Mutating a minibinder against a Bacillaceae spore coat protein

Target, a spore coat protein from Bacillaceae: MNIQTPTIGEQDIVYSFLADLKRSAREYTTAVTESNCPEVRQVFEQLLQSTLKMQDQTYQLMSQQGWYNTSSPVLSAEINKQINTYTQTQTQTNQILQQNVGI

Starting minibinder, 78 residues: SLFYGDYELVLEVHRGEATLLVFRKGKQEYDVFSRKFGDEWAALVFDVEKGKPKSIRAKSKEDVIEKAVEVFEEYENQ

Co-folded model of the target and the binder:
Amino acid sequence: MNIQTPTIGEQDIVYSFLADLKRSAREYTTAVTESNCPEVRQVFEQLLQSTLKMQDQTYQLMSQQGWYNTSSPVLSAEINKQINTYTQTQTQTNQILQQNVGI
Amino acid sequence: SLFYGDYELVLEVHRGEATLLVFRKGKQEYDVFSRKFGDEWAALVFDVEKGKPKSIRAKSKEDVIEKAVEVFEEYENQ
């Protein structure tokens, strides 16, 4: 029996995949907004849509299993940390977007 | 083309520590999001018709893919 390193549980594995999907969605959103070529932009839009669908399905799995990734105190604290990071980045991005949101 | 049983691996995309694998059989597509965790491999196997993934794990990448194919077959036999 190996007791030096705990086995990672299924909830932690699925949470890690959820985090990976969220990160990919952010990266694809950036790629879409930076693409000048319509064909390249469409590829990133399709990847973003697929990634968002997988993220939603993964979230639904956690909810259906009673895994409280977004409602558990530990996982909620981690999500709140990510929200605080996004809020700071979003404030800076919103200032730029308000300058560049055109008609 | 690389086949696992009747399923063709048509896309492999590496994103950080995870890999998206897309398999196709006829008009059906199955997404497998896979990564290594220490000495084990884990994956989410998405069933687009049912909308929820199944989590699997194994000792190797090849074994994770074999288990994913078993999940595809289960979905098709329902």

The site is mostly helical. On the target, Ile13, Phe17, Leu21, Met54 and Leu61 offer hydrophobic surface, Glu10, Asp20 and Glu27 supply negative charge, and a loop runs from Thr7 to Gly9. The binder lays the side chains of its beta strands against this surface. All structures and outcomes here are computed predictions, untested by experiment. Each mutation is made in the working design, meaning the best binder so far, and is judged against it.

Mutant 1. Does arginine 57 to leucine favour binding or disfavour it? Prediction: it disfavours it. Binder Arg57, on strand 6, hydrogen bonds to the backbone of target Ile8. A leucine side chain cannot make that bond, which may be why the mutant has no reliable placement on the target. Arginine stays.

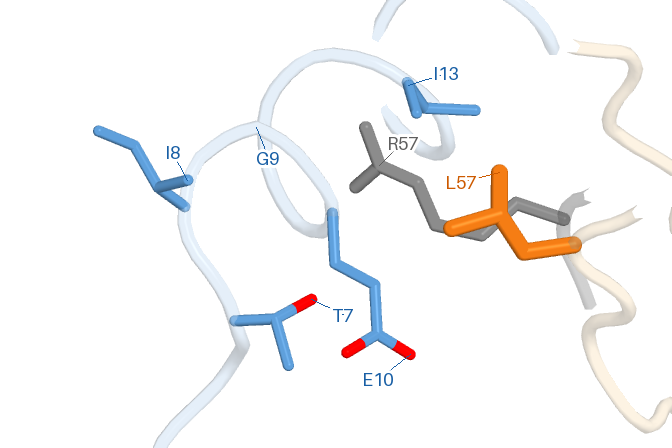
Arginine 57 to leucine beside target Ile8, Gly9 and Glu10, with the old side chain gray, the new one orange and target residues blue. The close-ups each come from a single predicted structure, whose polar contacts are dashed; the text counts only contacts that most of the models share.

Mutant 2. How does aspartate 31 to isoleucine fare compared with the working design? Prediction: it fares far worse. Binder Asp31, on strand 4, rests against target Met54. A hydrophobic residue might seem a better partner for methionine, yet the modelled complex becomes uncertain. The original contact does not explain so large a loss, and aspartate is kept.

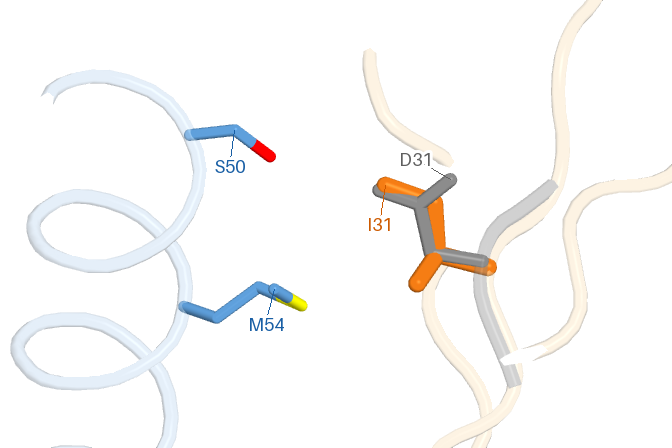
Aspartate 31 to isoleucine, overlaid on the earlier design's pose, near target Ser50 and Met54.

Mutant 3. Would arginine 57 to glutamate be preferred for engaging the target? Prediction: no, the working design is expected to bind better and is retained. Glutamate cannot replace arginine as a hydrogen bond donor to the target's Ile8 backbone, and it might also be repelled by target Glu10. Both ideas are inferences, since no dependable pose emerges.

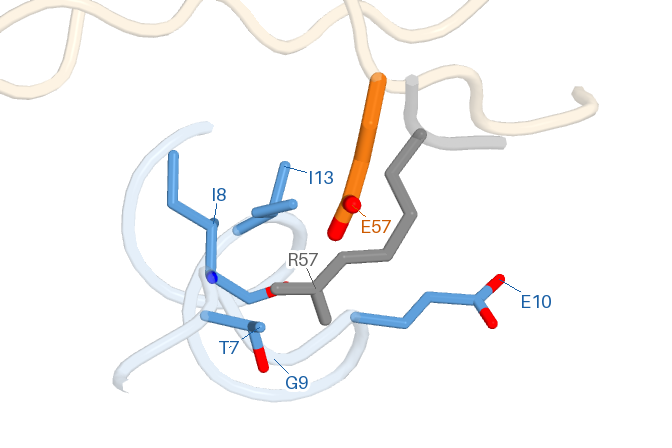
Arginine 57 to glutamate beside target Ile8, Glu10 and Ile13.

Mutant 4. Does aspartate 31 to leucine help binding or hinder it? Prediction: it hinders it, so Asp31 remains. The pose is too uncertain to show whether contact with target Met54 survives. Leucine branches farther from the backbone than isoleucine does, so isoleucine's shape is unlikely to be the whole problem at this position.

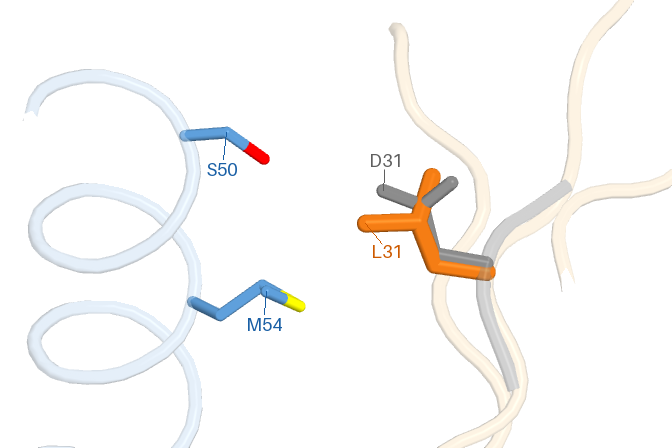
Aspartate 31 to leucine, overlaid on the earlier design's pose, near target Ser50 and Met54.

Mutant 5. How does leucine 20 to tyrosine compare with the working design? Prediction: it fares about equally. At this position on binder strand 3, both side chains lie against target Met54. There appears to be room for an aromatic ring, but it finds no new partner, and leucine is kept.

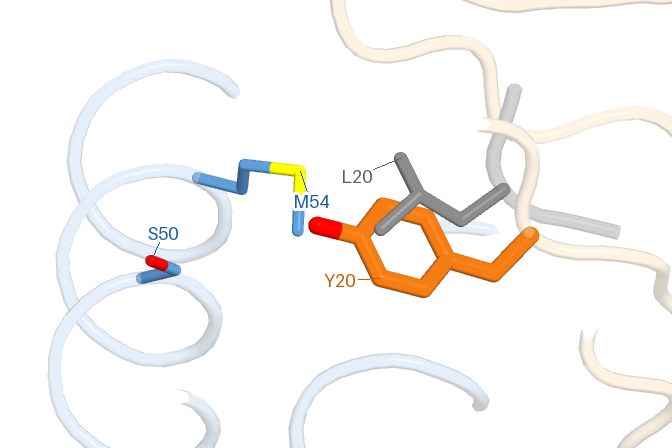
Leucine 20 to tyrosine beside target Ser50 and Met54.

Mutant 6. Would arginine 35 to glutamine be preferred over the working design? Prediction: no, its modelled binding is weaker. Binder Arg35, on strand 4, leans on target Phe17 and forms a salt bridge with target Asp20. Glutamine is shorter and neutral, so losing the charge pair plausibly accounts for the mutant's doubtful placement. Arginine stays.

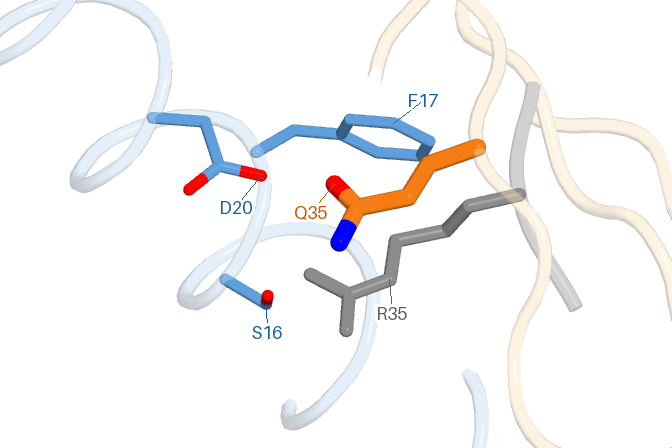
Arginine 35 to glutamine beside target Ser16, Phe17 and Asp20.

Mutant 7. Does arginine 57 to glycine favour binding or disfavour it? Prediction: it disfavours it, and the mutation is dropped. Glycine leaves no side chain to reach target Ile8, and the binding mode is unresolved. Hydrophobic, acidic and minimal replacements all lose ground, which suggests that arginine's hydrogen bond to the loop matters.

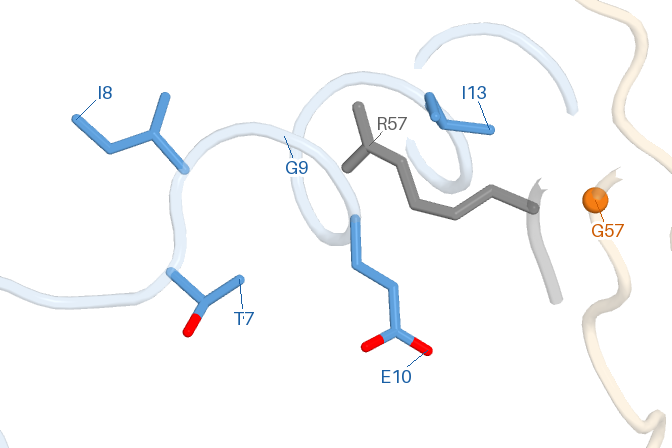
Arginine 57 to glycine beside target Thr7, Ile8 and Gly9.

Mutant 8. How does aspartate 31 to methionine fare against the target? Prediction: it fares worse than the working design, which keeps Asp31. Even a flexible hydrophobic chain opposite target Met54 yields no trustworthy complex. Aspartate's small size or its charge may be what counts, but these replacements change both.

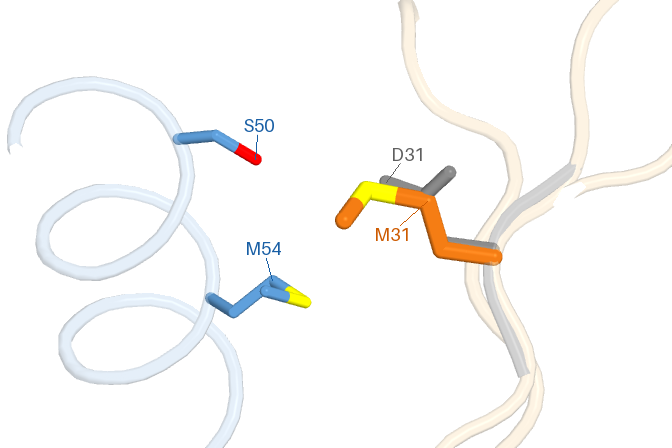
Aspartate 31 to methionine, overlaid on the earlier design's pose, near target Ser50 and Met54.

Mutant 9. Would arginine 35 to tyrosine be preferred for engaging the target? Prediction: no, the working design is expected to bind far better and stands. Tyrosine could in principle meet target Phe17, but like glutamine it gives up the salt bridge to target Asp20. Its rigid bulk may add to the cost, though the pose is too unsure to confirm this.

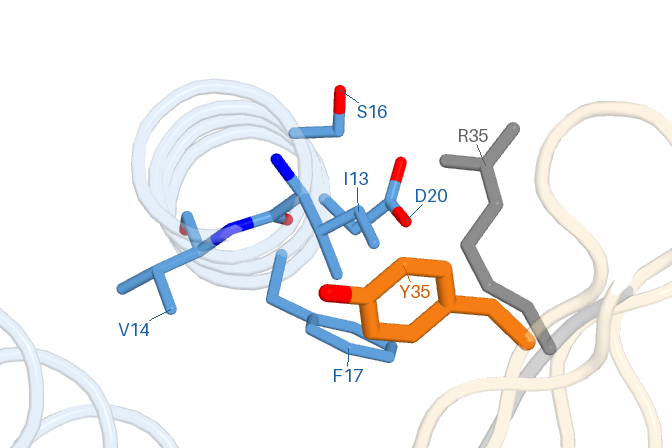
Arginine 35 to tyrosine, overlaid on the earlier design's pose, near target Ile13, Phe17 and Asp20.

Mutant 10. Does phenylalanine 46 to arginine help binding or hinder it? Prediction: it hinders it. Binder Phe46, on strand 5, sits against target Met54 and Gln57, whereas the mutant cannot be placed with confidence. A charged group is probably a poor substitute for a nonpolar ring over methionine. Phenylalanine stays.

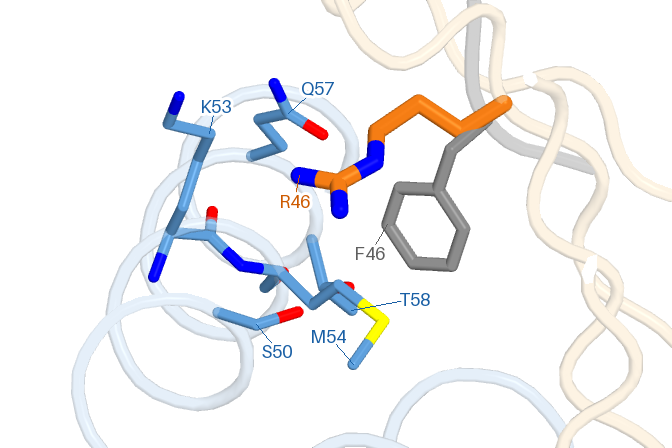
Phenylalanine 46 to arginine, overlaid on the earlier design's pose, near target Lys53, Met54 and Gln57.

Mutant 11. How does serine 55 to valine compare with the working design? Prediction: it fares better. Binder Ser55, on strand 6, touches target Glu10 and hydrogen bonds to it. Valine keeps the contact without the bond. Its preference for beta strands, or its fit against glutamate's methylene groups, may outweigh that loss. Val55 joins the working design.

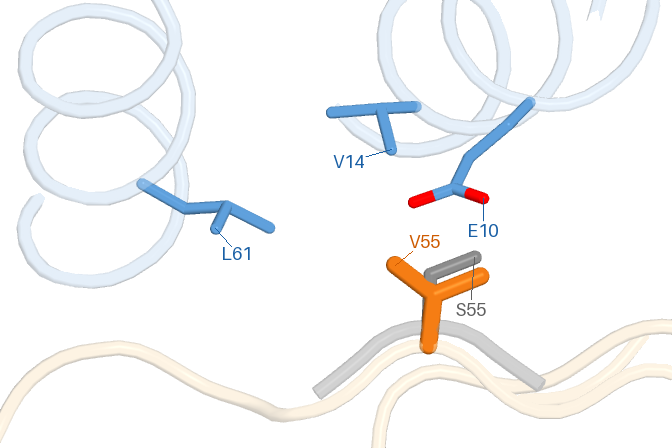
Serine 55 to valine beside target Glu10, Val14 and Leu61.

Mutant 12. Would phenylalanine 33 to leucine be preferred over the working design? Prediction: yes, it is expected to bind better. Binder Phe33, on strand 4, contacts target Phe17, Asp20 and Leu21. Leucine keeps only the hydrophobic partners, and binder Asp31 regains its starting contact with target Met54. The smaller side chain may let the strand settle more comfortably. Leu33 is carried forward.

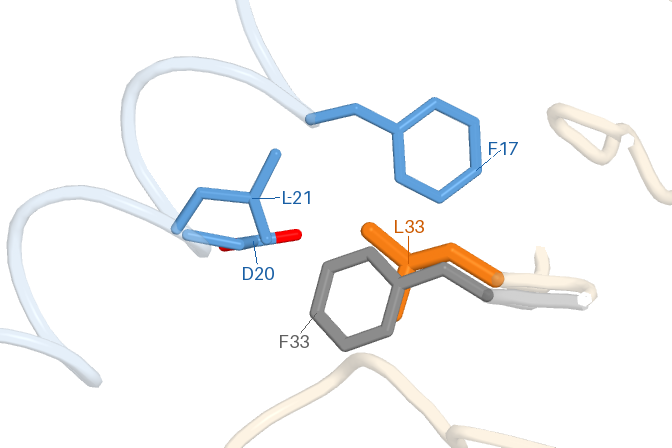
Phenylalanine 33 to leucine beside target Phe17, Asp20 and Leu21.

Mutant 13. Does leucine 44 to tyrosine favour binding or disfavour it? Prediction: it disfavours it. On binder strand 5, tyrosine keeps leucine's contacts with target Phe17 and Thr58 and adds a hydrogen bond to Thr58. Binder Ala42 also gains contact with target Phe17, as do binder Val55 and Arg57 with target Ile13. However, binder Lys52 and Pro53 lose touch with target Leu61 and Thr58, respectively. The larger ring may shift the sheet at a cost exceeding the gains. Leucine stays.

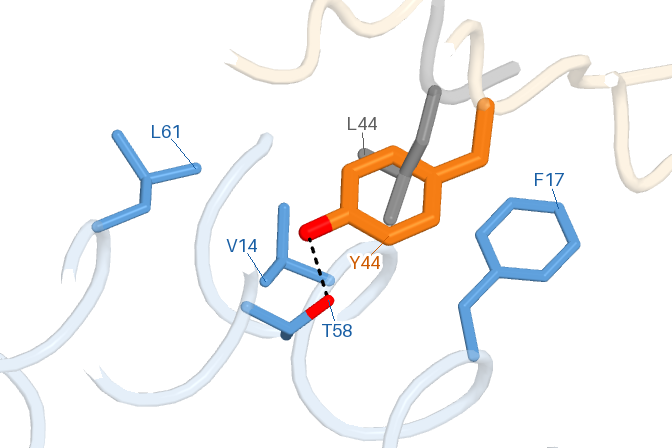
Leucine 44 to tyrosine beside target Phe17, Thr58 and Leu61.

Mutant 14. How does arginine 15 to serine fare compared with the working design? Prediction: it fares better. Binder Arg15, on strand 2, lies against target Glu27 and Tyr28 and forms a salt bridge with Glu27. Serine instead hydrogen bonds to target Ser24 and Glu27, suggesting that a compact polar group suits this patch better than a long charged one. Ser15 is adopted.

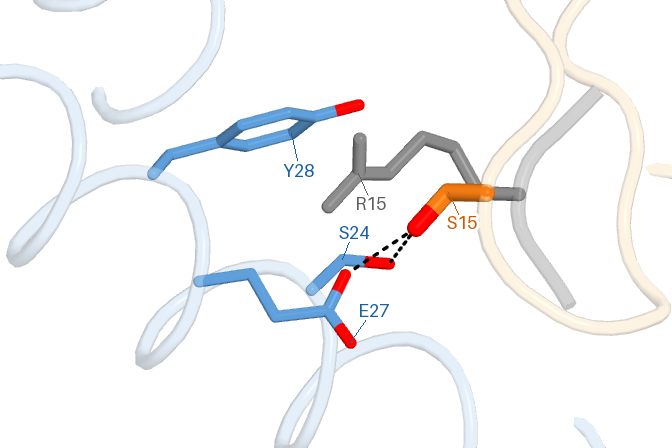
Arginine 15 to serine beside target Ser24, Glu27 and Tyr28.

Mutant 15. Would proline 53 to alanine be preferred over the working design? Prediction: no, their computed binding is about equal. Binder Pro53, on strand 6, rests on target Gln57, Thr58 and Leu61, while alanine only grazes Gln57 and Leu61. Binder Lys52 loses target Leu61 and Gln64, and binder Arg35 nears the like charge of target Arg23. A new backbone hydrogen bond from binder Val48 to target Gln57 may offset these changes. Proline is retained.

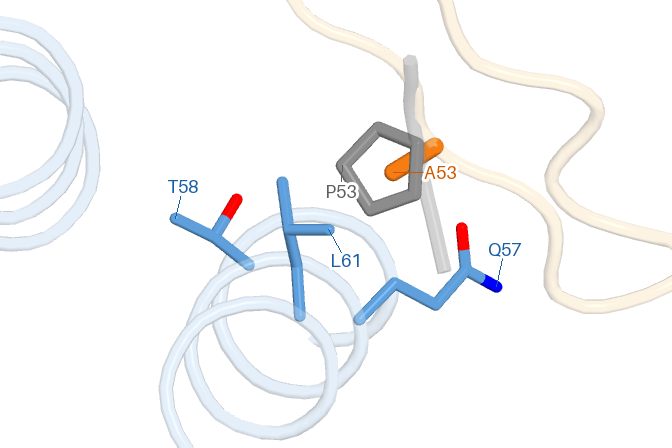
Proline 53 to alanine beside target Gln57, Thr58 and Leu61.

Mutant 16. Does proline 53 to leucine help binding or hinder it? Prediction: it helps it, and Leu53 is adopted. Leucine contacts target Thr58 and Leu61 but not Gln57, while binder Leu11 and Val13 newly reach target Leu47 and Tyr28, respectively. Binder Phe46 parts from target Gln57, and as with alanine, binder Lys52 loses its contacts and binder Arg35 approaches target Arg23. Since alanine brings no gain, leucine's larger hydrophobic side chain is a likelier cause than the mere removal of proline.

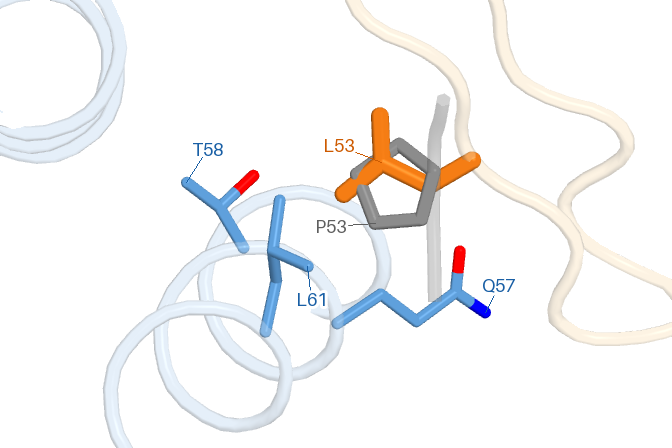
Proline 53 to leucine beside target Gln57, Thr58 and Leu61.

The best design overall combines serine 55 to valine, phenylalanine 33 to leucine, arginine 15 to serine and proline 53 to leucine. It is predicted to bind far better than the start, and its interface is modelled with confidence.

Final sequence: SLFYGDYELVLEVHSGEATLLVFRKGKQEYDVLSRKFGDEWAALVFDVEKGKLKVIRAKSKEDVIEKAVEVFEEYENQ

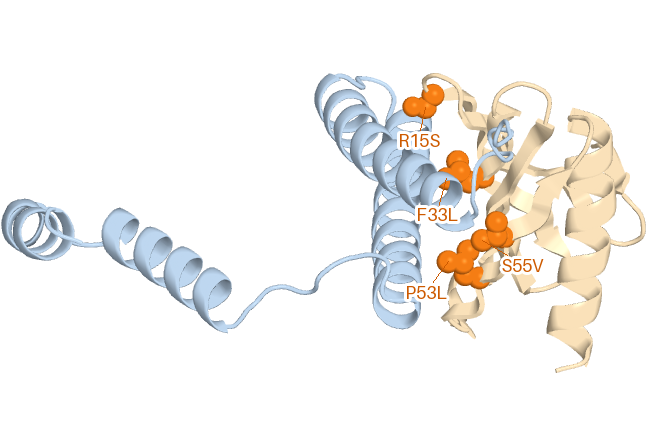
The whole final complex, with the target pale blue, the binder pale orange and side chains that differ from the start as orange spheres.

The predictions favour a binder with a hydrophobic centre of moderate bulk: Leu33 and Leu44 over target Phe17, Leu53 against target Thr58 and Leu61, and Phe46 on target Met54, where binder position 20 accepts leucine or tyrosine. Binder Phe37 also covers target Ile8, Ile13, Ser16 and Phe17, though no mutant tests it. Around this centre, they favour binder Arg35 paired with target Asp20, binder Arg57 bonded to the target's Ile8 backbone, a small polar Ser15 facing target Ser24 and Glu27, and Val55 against target Glu10.

They disfavour replacing binder Arg35 or Arg57, putting a larger hydrophobic residue in place of binder Asp31, and introducing arginine at position 46. The aromatic rings tried at binder positions 33 and 44 both trail leucine. An extra hydrogen bond or salt bridge does not by itself improve predicted binding to this target, and the fit of the side chain appears to matter as well.